# Minibinder mutations against a DUF222 domain-containing protein

The target was a DUF222 domain-containing protein from Corynebacterium sp. CNJ-954.

Target sequence: MSDHYDELLEQVIRRVDSSGSLGKAEIAALSFWKRLNANTRWASALLVRPDAEVHAVTARVVAAARDRSVPTPDAASAALELLAVLPGFKARGPLASAVLLAAAPDRMAVYDRRARAGLARIDCPLVGTSRVYVRYITLVETLADQVNARGYQWTARDVDKALYWLGG

Starting binder sequence: EEEEEEEILRFAKEILEKIKEIIKKEGSPEILADLFLKSYVETIEKARSSISSSPESSEDLIDRIGDLYAKVLLELLDEIEKN

Modelled complex:
Amino acid sequence: MSDHYDELLEQVIRRVDSSGSLGKAEIAALSFWKRLNANTRWASALLVRPDAEVHAVTARVVAAARDRSVPTPDAASAALELLAVLPGFKARGPLASAVLLAAAPDRMAVYDRRARAGLARIDCPLVGTSRVYVRYITLVETLADQVNARGYQWTARDVDKALYWLGG
Amino acid sequence: EEEEEEEILRFAKEILEKIKEIIKKEGSPEILADLFLKSYVETIEKARSSISSSPESSEDLIDRIGDLYAKVLLELLDEIEKN
């Protein structure tokens, strides 16, 4: 979409790599990167919390997302459960998936309506809302494995970009 | 309607310039996040209360506000790293 929007994600990834956590500014950057402009509910909910509290919660989220002792869907599930402590993240929507991507960019992917549409386009529909991210990232890893069996080196993020394009 | 939308954008830009000035003086990431997010929420609410009869017009204004705030946030994050 826009290269300066991708710079927002790159800034957040760099800051998380340095600090091990995300504060309100990093979460805002991810919201803008995902173009969730109509949804201010997360911002209103987080404004009443100290930034240090947000950092403390997300430090545990980052550690869980990066836990290589478990498969990616289990790491994502644990990270999302920890993230749900923060107001505005109980729904586990696209912003939550952006936080997971920033926390572990080499293994996580972004979930949104366009990526879901892309899955439907290739006859892999993601039906319902129960544990949607866990089911999503499992499909994404399967697709990445299939692509990579043909000699490519795609990450989960590369798959979600392709799904996003197909669903647009 | 269009004049109203441009007034909202102009007002948001004025507030954001003041926030940039405050950050240059204080350099606190916590203050940046709170001031910036408060401005963003208030501007979106102003846009919603002035919405025309068309959902498409509302989405366009909200997207323009989002673009403005995203650009400014990137600038502010760069400024904080220099401090």
């Amino acid at each position: 979409m826009s290269d300066h929007y991708d710079e927002l994600l790159e800034q957040v990834i760099r800051r998380v790599d340095s600090s091990g956590s995300l504060g309100k500014a990093e979460i805002a950057a991810l919201s803008f990167w995902k173009r969730l402009n109509a949804n201010t509910r997360w911002a209103s909910a987080l404004l009443v919390r100290p930034d240090a509290e947000v950092h403390a919660v997300t430090a545990r989220v980052v550690a869980a997302a990066r836990d290589r002792s478990v498969p990616t869907p289990d790491a994502a599930s644990a990270a999302l459960e920890l993230l749900a402590v923060l107001p505005g993240f109980k729904a586990r929507g696209p912003l939550a998936s952006a936080v997971l991507l920033a926390a572990a960019p080499d293994r996580m992917a972004v979930y949104d309506r366009r990526a879901r549409a892309g899955l439907a386009r290739i006859d892999c529909p993601l039906v319902g809302t129960s544990r949607v991210y866990v089911r999503y990232i499992t499909l994404v890893e399967t697709l990445a494995d299939q692509v990579n069996a043909r000699g490519y080196q795609w990450t989960a993020r590369d798959v979600d970009k392709a799904l996003y394009w197909l669903g647009g | 309607e269009e004049e109203e939308e441009e007034e909202i954008l102009r007002f948001a830009k004025e507030i954001l310039e003041k926030i940039k000035e405050i950050i240059k003086k204080e350099g606190s990431p916590e203050i940046l996040a709170d001031l910036f997010l408060k401005s963003y929420v208030e501007t979106i609410e102003k846009a919603r209360s002035s919405i025309s009869s068309s959902p498409e017009s509302s989405e366009d204004l909200i997207d323009r506000i989002g673009d403005l705030y995203a650009k400014v946030l990137l600038e502010l994050l760069d400024e904080i790293e220099k401090n």

All structures and effects described here came from computational prediction, not measurement.

## The end of helix 3 and the neighboring helix

The first mutant combined p.Asp78Lys and p.Glu81Asp in binder helix 3. Asp78 had hydrogen-bonded to target Gln11 beside the like-charged Glu7, and Glu81 had paired with target Arg14. Predicted binding improved, making this the incumbent. Lys78 formed a salt bridge with target Glu7, while Asp81 engaged target Gln11 and Arg15. Turning repulsion into attraction plausibly helped.

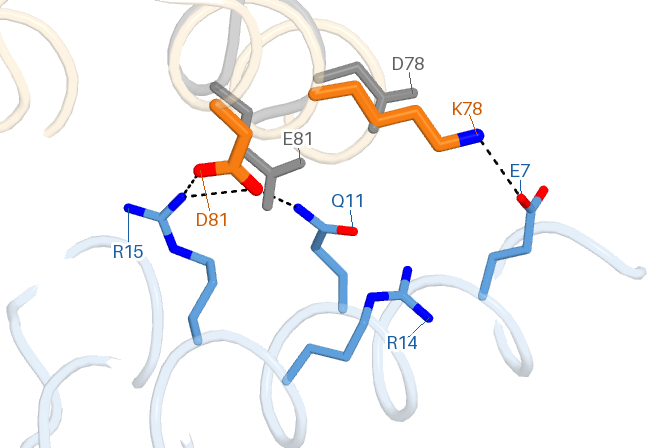
Mutations p.Asp78Lys and p.Glu81Asp near target Glu7, Gln11, Arg14 and Arg15, with old side chains gray, new ones orange and target residues blue. Here and below, any dashes link polar atoms that lie close in one sampled model; a bond that most other predictions lack is treated as absent in the text.

Next came p.Pro29Ala and p.Val41Ile in helix 2, with p.Ile62Leu in helix 3. Pro29 had lacked steady contact, Val41 had touched target Ala43, and Ile62 target Asn37. Modeled binding improved, and all were carried forward. Ile41 also reached target Ser44, perhaps covering the surface more fully, while Ala29 and Leu62 only grazed the target. No single mutation could be credited.

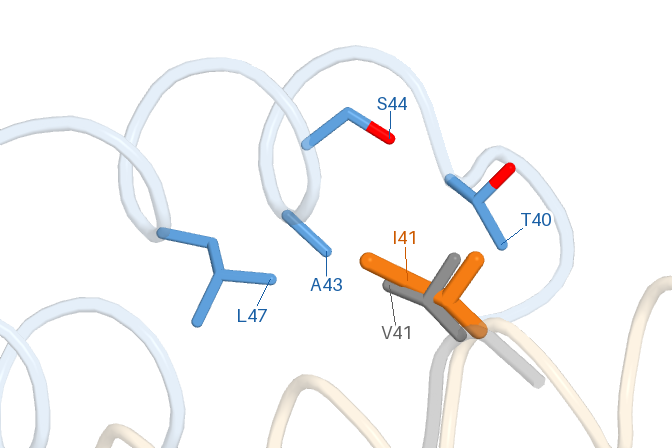
Mutation p.Val41Ile near target Thr40, Ala43, Ser44 and Leu47.

Mutations p.Asp34Tyr and p.Asp67Trp replaced binder aspartates salt-bridged to target Lys24 and Arg35, respectively; Asp67 had also hydrogen-bonded to target Tyr5. The pair appeared to impair modeled binding severely. The new rings rested on target Leu47 and Tyr5, probably poor compensation for the lost charge pairs.

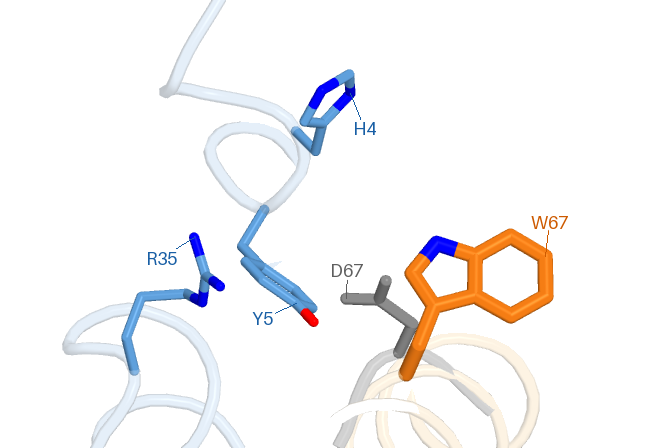
Mutation p.Asp67Trp near target His4, Tyr5 and Arg35.

## The hydrophobic face of helix 3 and its surroundings

Mutations p.Tyr69Val and p.Leu77Val shortened side chains that had leaned on target Phe32 and Arg15. Applied to the incumbent, they strongly disfavored predicted binding. The complex could not be modeled confidently, so any explanation was tentative: valine has less reach and suits helices relatively poorly.

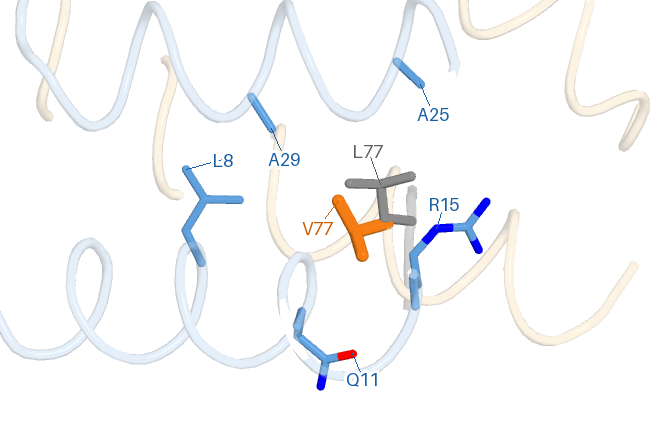
Mutation p.Leu77Val near target Leu8, Gln11 and Arg15.

In the mutant with p.Glu30His and p.Leu74Trp, binder Glu30 had lain against the like-charged target Asp51, and Leu74 against target His4, Glu7 and Leu8. The model made it look like a much worse binder than the incumbent. His30 stayed against target Asp51, and Trp74 touched target Glu7, Leu8 and Gln11, but binder Lys78 lost its salt bridge. The bulky indole may have disturbed that neighboring pair.

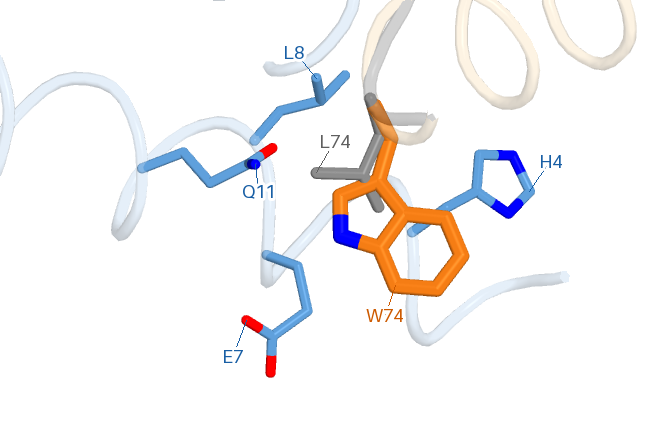
Mutation p.Leu74Trp near target His4, Glu7, Leu8 and Gln11.

Mutations p.Leu62Thr, p.Tyr69Trp and p.Leu77Tyr altered a light contact with target Asn37 and Ala38, and the packing on target Phe32 and Arg15. Relative to the incumbent, this mutant was predicted to bind worse. Thr62 touched target Asn37, Trp69 retained Phe32, and Tyr77 added target Leu8, Gln11 and a hydrogen bond to Glu26. However, binder Tyr40 lost its hold on target Asn37, suggesting that larger rings shifted the fit.

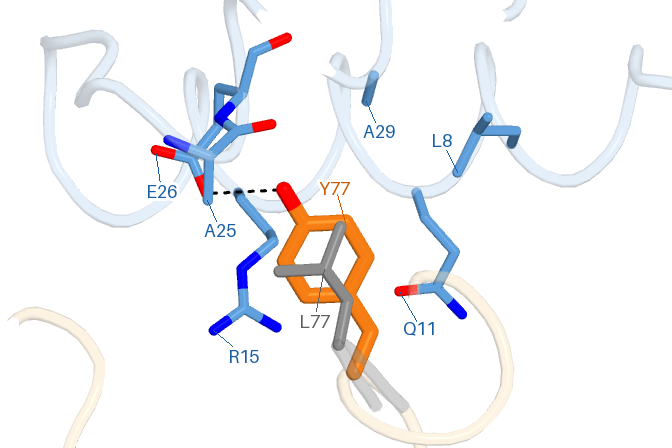
Mutation p.Leu77Tyr near target Leu8, Gln11, Arg15 and Glu26.

The next mutant carried p.Lys38Glu, p.Ile41Val and p.Ala70Pro. Binder Lys38 had brushed target Leu47, Ile41 had covered target Ala43 and Ser44, and Ala70 had met target Tyr5 and Phe32. Predicted binding was impaired. Glu38 settled against target Leu47, Val41 gave up Ser44, and Pro70 kept alanine's partners. Proline lacks a backbone amide hydrogen and may have strained helix 3.

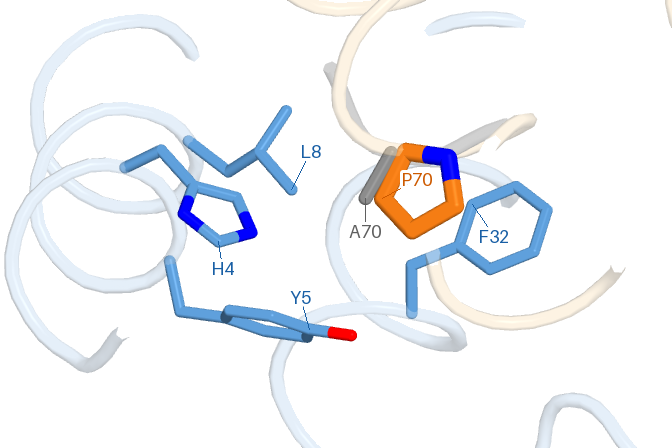
Mutation p.Ala70Pro near target Tyr5, Leu8 and Phe32.

## Contacts with the target's loop and adjoining helices

Mutation p.Glu30His, opposite target Asp51, returned with p.Arg48Gln, whose arginine had hydrogen-bonded to the backbone of target Ala38. Computed binding worsened. Gln48 kept that bond and His30 still touched target Asp51, but binder Tyr40 lost its own bond to Ala38. Weaker contact with the loop may have outweighed any relief from repulsion.

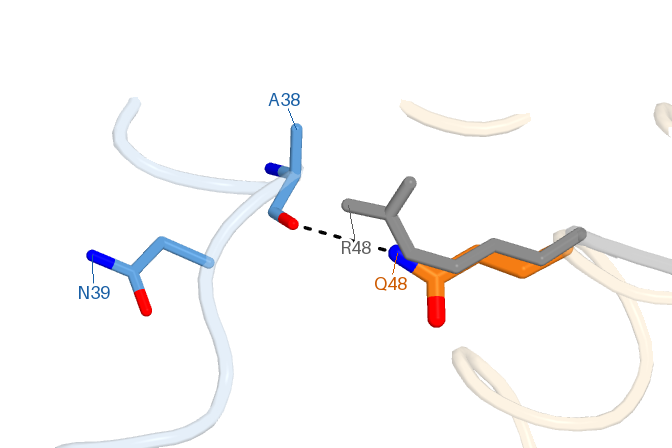
Mutation p.Arg48Gln near target Ala38 and Asn39.

Mutations p.Ile41Leu and p.Leu73Trp changed residues resting on target Ala43 and Ser44, and on target Ala28 and Ala29, respectively. They appeared to impair modeled binding greatly. Leu41 lost target Ser44, while Trp73 spread across target Leu8, Val12, Ala25, Ala29 and Phe32 and bonded to the Ala25 backbone. Contacts on binder helix 2 slipped, suggesting that broader packing came at the expense of overall fit.

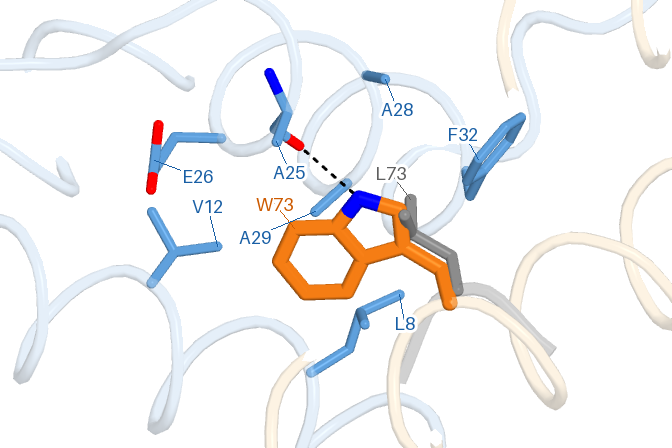
Mutation p.Leu73Trp near target Leu8, Val12, Ala25, Ala29 and Phe32.

Mutation p.Asp34Tyr, at the salt bridge to target Lys24, was then paired with p.Ala70Tyr, whose alanine had faced target Tyr5 and Phe32. Applied to the incumbent, they heavily disfavored predicted binding. Tyr34 again traded the bridge for target Leu47. Tyr70 reached target Leu8 and Trp33 and bonded to the Tyr5 backbone, but binder Lys71 and Leu74 left target His4, as though the ring propped the helices apart.

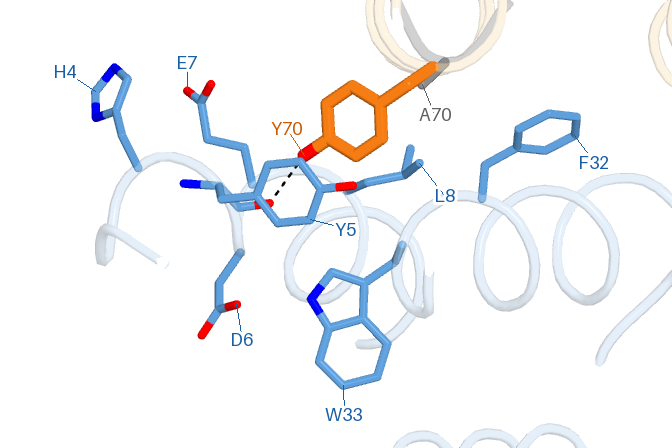
Mutation p.Ala70Tyr near target Tyr5, Leu8, Phe32 and Trp33.

Mutation p.Gly27Lys, in a binder loop without steady target contact, accompanied p.Ala70Gly, again facing target Tyr5 and Phe32. In the model this looked like a better binder, and it became the incumbent. Lys27 found no stable partner, and Gly70 only skimmed target Leu8 and Phe32. Elsewhere, binder Leu37 gained target Lys24 and Ile41 gained target Thr40. Removing the methyl group may have let the binder reseat, although neither mutation was tested alone.

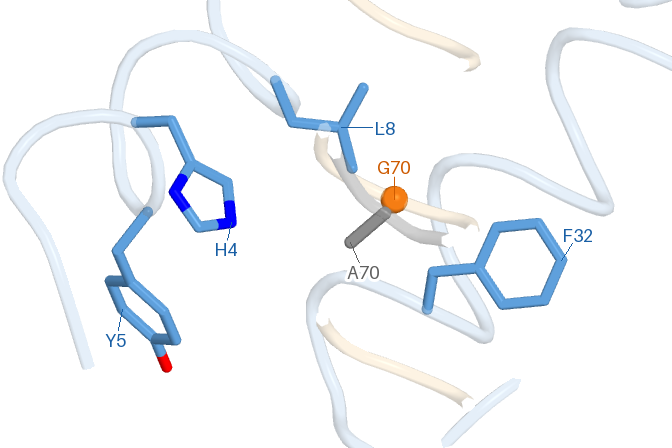
Mutation p.Ala70Gly near target Tyr5, Leu8 and Phe32.

## Polar groups across both helices

Mutations p.Asp34Asn and p.Ile51Phe changed the partner of target Lys24 and a binder residue with no consistent target contact. The mutant was predicted to bind about as well as the incumbent, which was retained. Asn34 hydrogen-bonded to target Lys24, and Phe51 remained uninvolved. A neutral hydrogen bond apparently could stand in for this salt bridge.

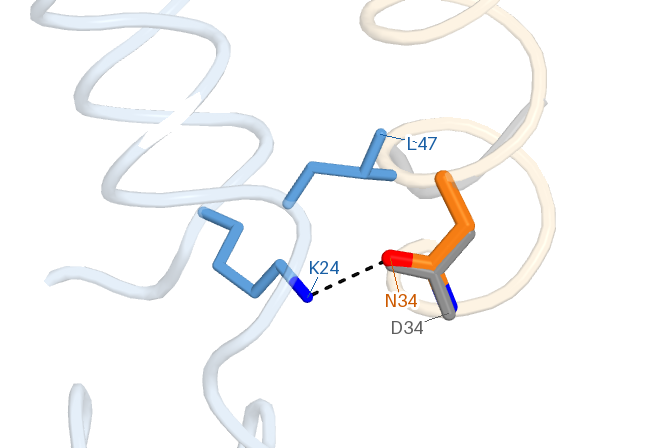
Mutation p.Asp34Asn near target Lys24 and Leu47.

Mutations p.Gly70Asp and p.Lys78Asn replaced the glycine skimming target Leu8 and Phe32 and the lysine paired with target Glu7. Predicted binding was severely impaired. Asp70 bridged to target Arg35 but pressed against Leu8, while Asn78 exchanged the Glu7 bridge for a hydrogen bond to target Gln11. Placing a carboxylate against nonpolar surface and losing an established charge pair could both have been costly.

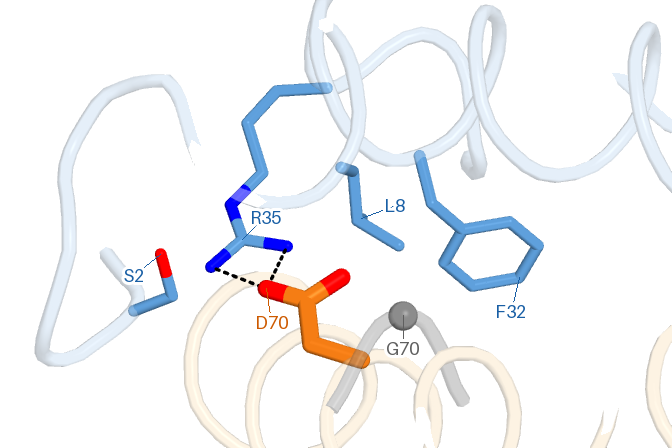
Mutation p.Gly70Asp near target Leu8, Phe32 and Arg35.

The following mutant joined p.Gly66Ile and p.Leu73His. Binder Gly66 had lightly touched target Phe32 and Asn37, and Leu73 had covered target Ala28, Ala29 and Phe32. Modeled binding worsened. Ile66 contacted target Arg35 and Asn37, while binder Tyr40 lost its bond to Asn37. His73 bonded to the backbone of target Ala25, but its polar ring probably suited this hydrophobic patch less well.

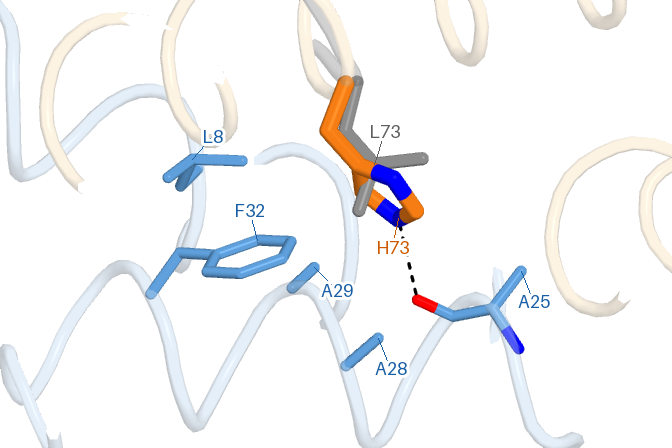
Mutation p.Leu73His near target Ala25, Ala28, Ala29 and Phe32.

Mutation p.Leu73His, on the same patch, recurred with p.Asp34Asn and p.Arg48Lys, whose original residues had bonded to target Lys24 and the Ala38 backbone. The combination appeared to impair predicted binding. Asn34 and Lys48 kept those partners, and His73 again bonded to target Ala25. Because Asn34 had been tolerated earlier, suspicion fell on histidine, although Lys48 could not be excluded.

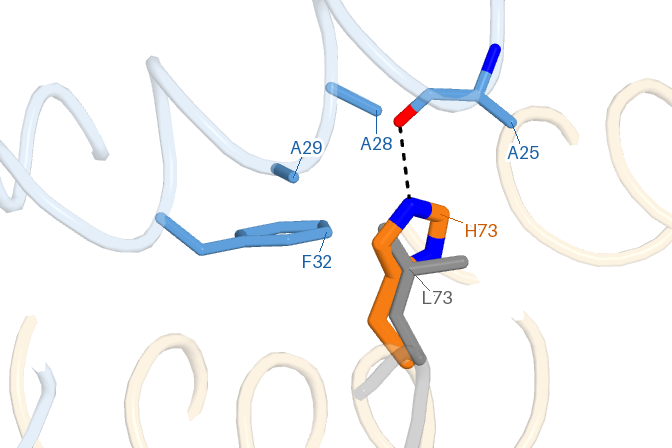
Mutation p.Leu73His near target Ala25, Ala28, Ala29 and Phe32.

Mutations p.Asp63Tyr and p.Asp67Glu altered binder aspartates beside target Arg35: Asp63 had touched it and hydrogen-bonded to target Asn37, and Asp67 had salt-bridged to it. Applied to the incumbent, they disfavored computed binding. Glu67 kept the bridge and added a bond to target Ser2, but Tyr63 retained only Arg35. Binder Leu62 also left target Asn37, so disruption around that residue was a likely cause.

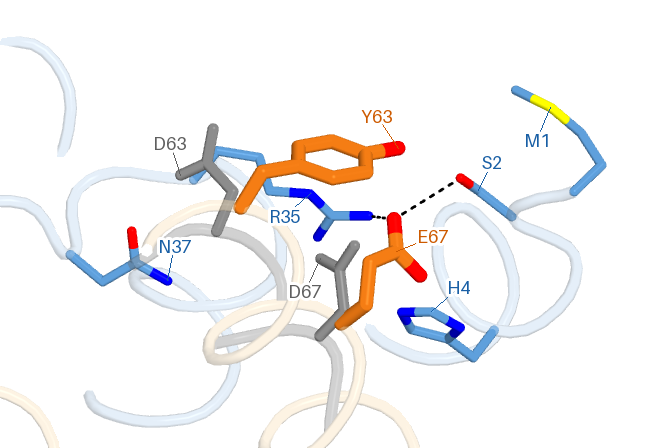
Mutations p.Asp63Tyr and p.Asp67Glu near target Ser2, Arg35 and Asn37.

## What the target wanted from a binder

The best design carried p.Gly27Lys, p.Pro29Ala, p.Val41Ile, p.Ile62Leu, p.Ala70Gly, p.Asp78Lys and p.Glu81Asp. It was predicted to bind far better than the start, with a confidently modeled interface.

Final binder sequence: EEEEEEEILRFAKEILEKIKEIIKKEKSAEILADLFLKSYIETIEKARSSISSSPESSEDLLDRIGDLYGKVLLELLKEIDKN

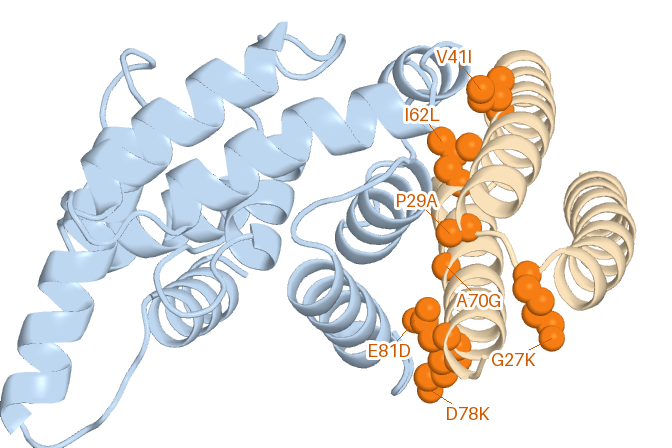
The whole final complex, with the target pale blue, the binder pale orange and side chains differing from the start as orange spheres.

The predictions favored a hydrophobic center of moderate bulk. On binder helix 3, that meant Tyr69 against target Phe32, Leu73 over target Ala28, Ala29 and Phe32, Leu74 by target Leu8, Leu77 along target Arg15, and a minimal residue at position 70. On helix 2, Leu37, Tyr40 and Ile41 covered the region around target Trp42 and Ala43.

Around this center, the predictions favored complementary polar groups: binder Lys78 for target Glu7, Asp81 for target Gln11 and Arg15, Asp63 and Asp67 for target Asn37 and Arg35, Arg48 for the target Ala38 backbone, and aspartate or asparagine at binder position 34 for target Lys24.

They disfavored mutants that replaced those aspartates with aromatics, enlarged the central leucines, shortened Tyr69 and Leu77 together, put histidine at position 30 or 73, or put proline, bulk or charge at position 70. Since mutations always came in combinations, these preferences remained inferences, but extra contacts repeatedly failed to improve predicted binding when existing ones were disturbed.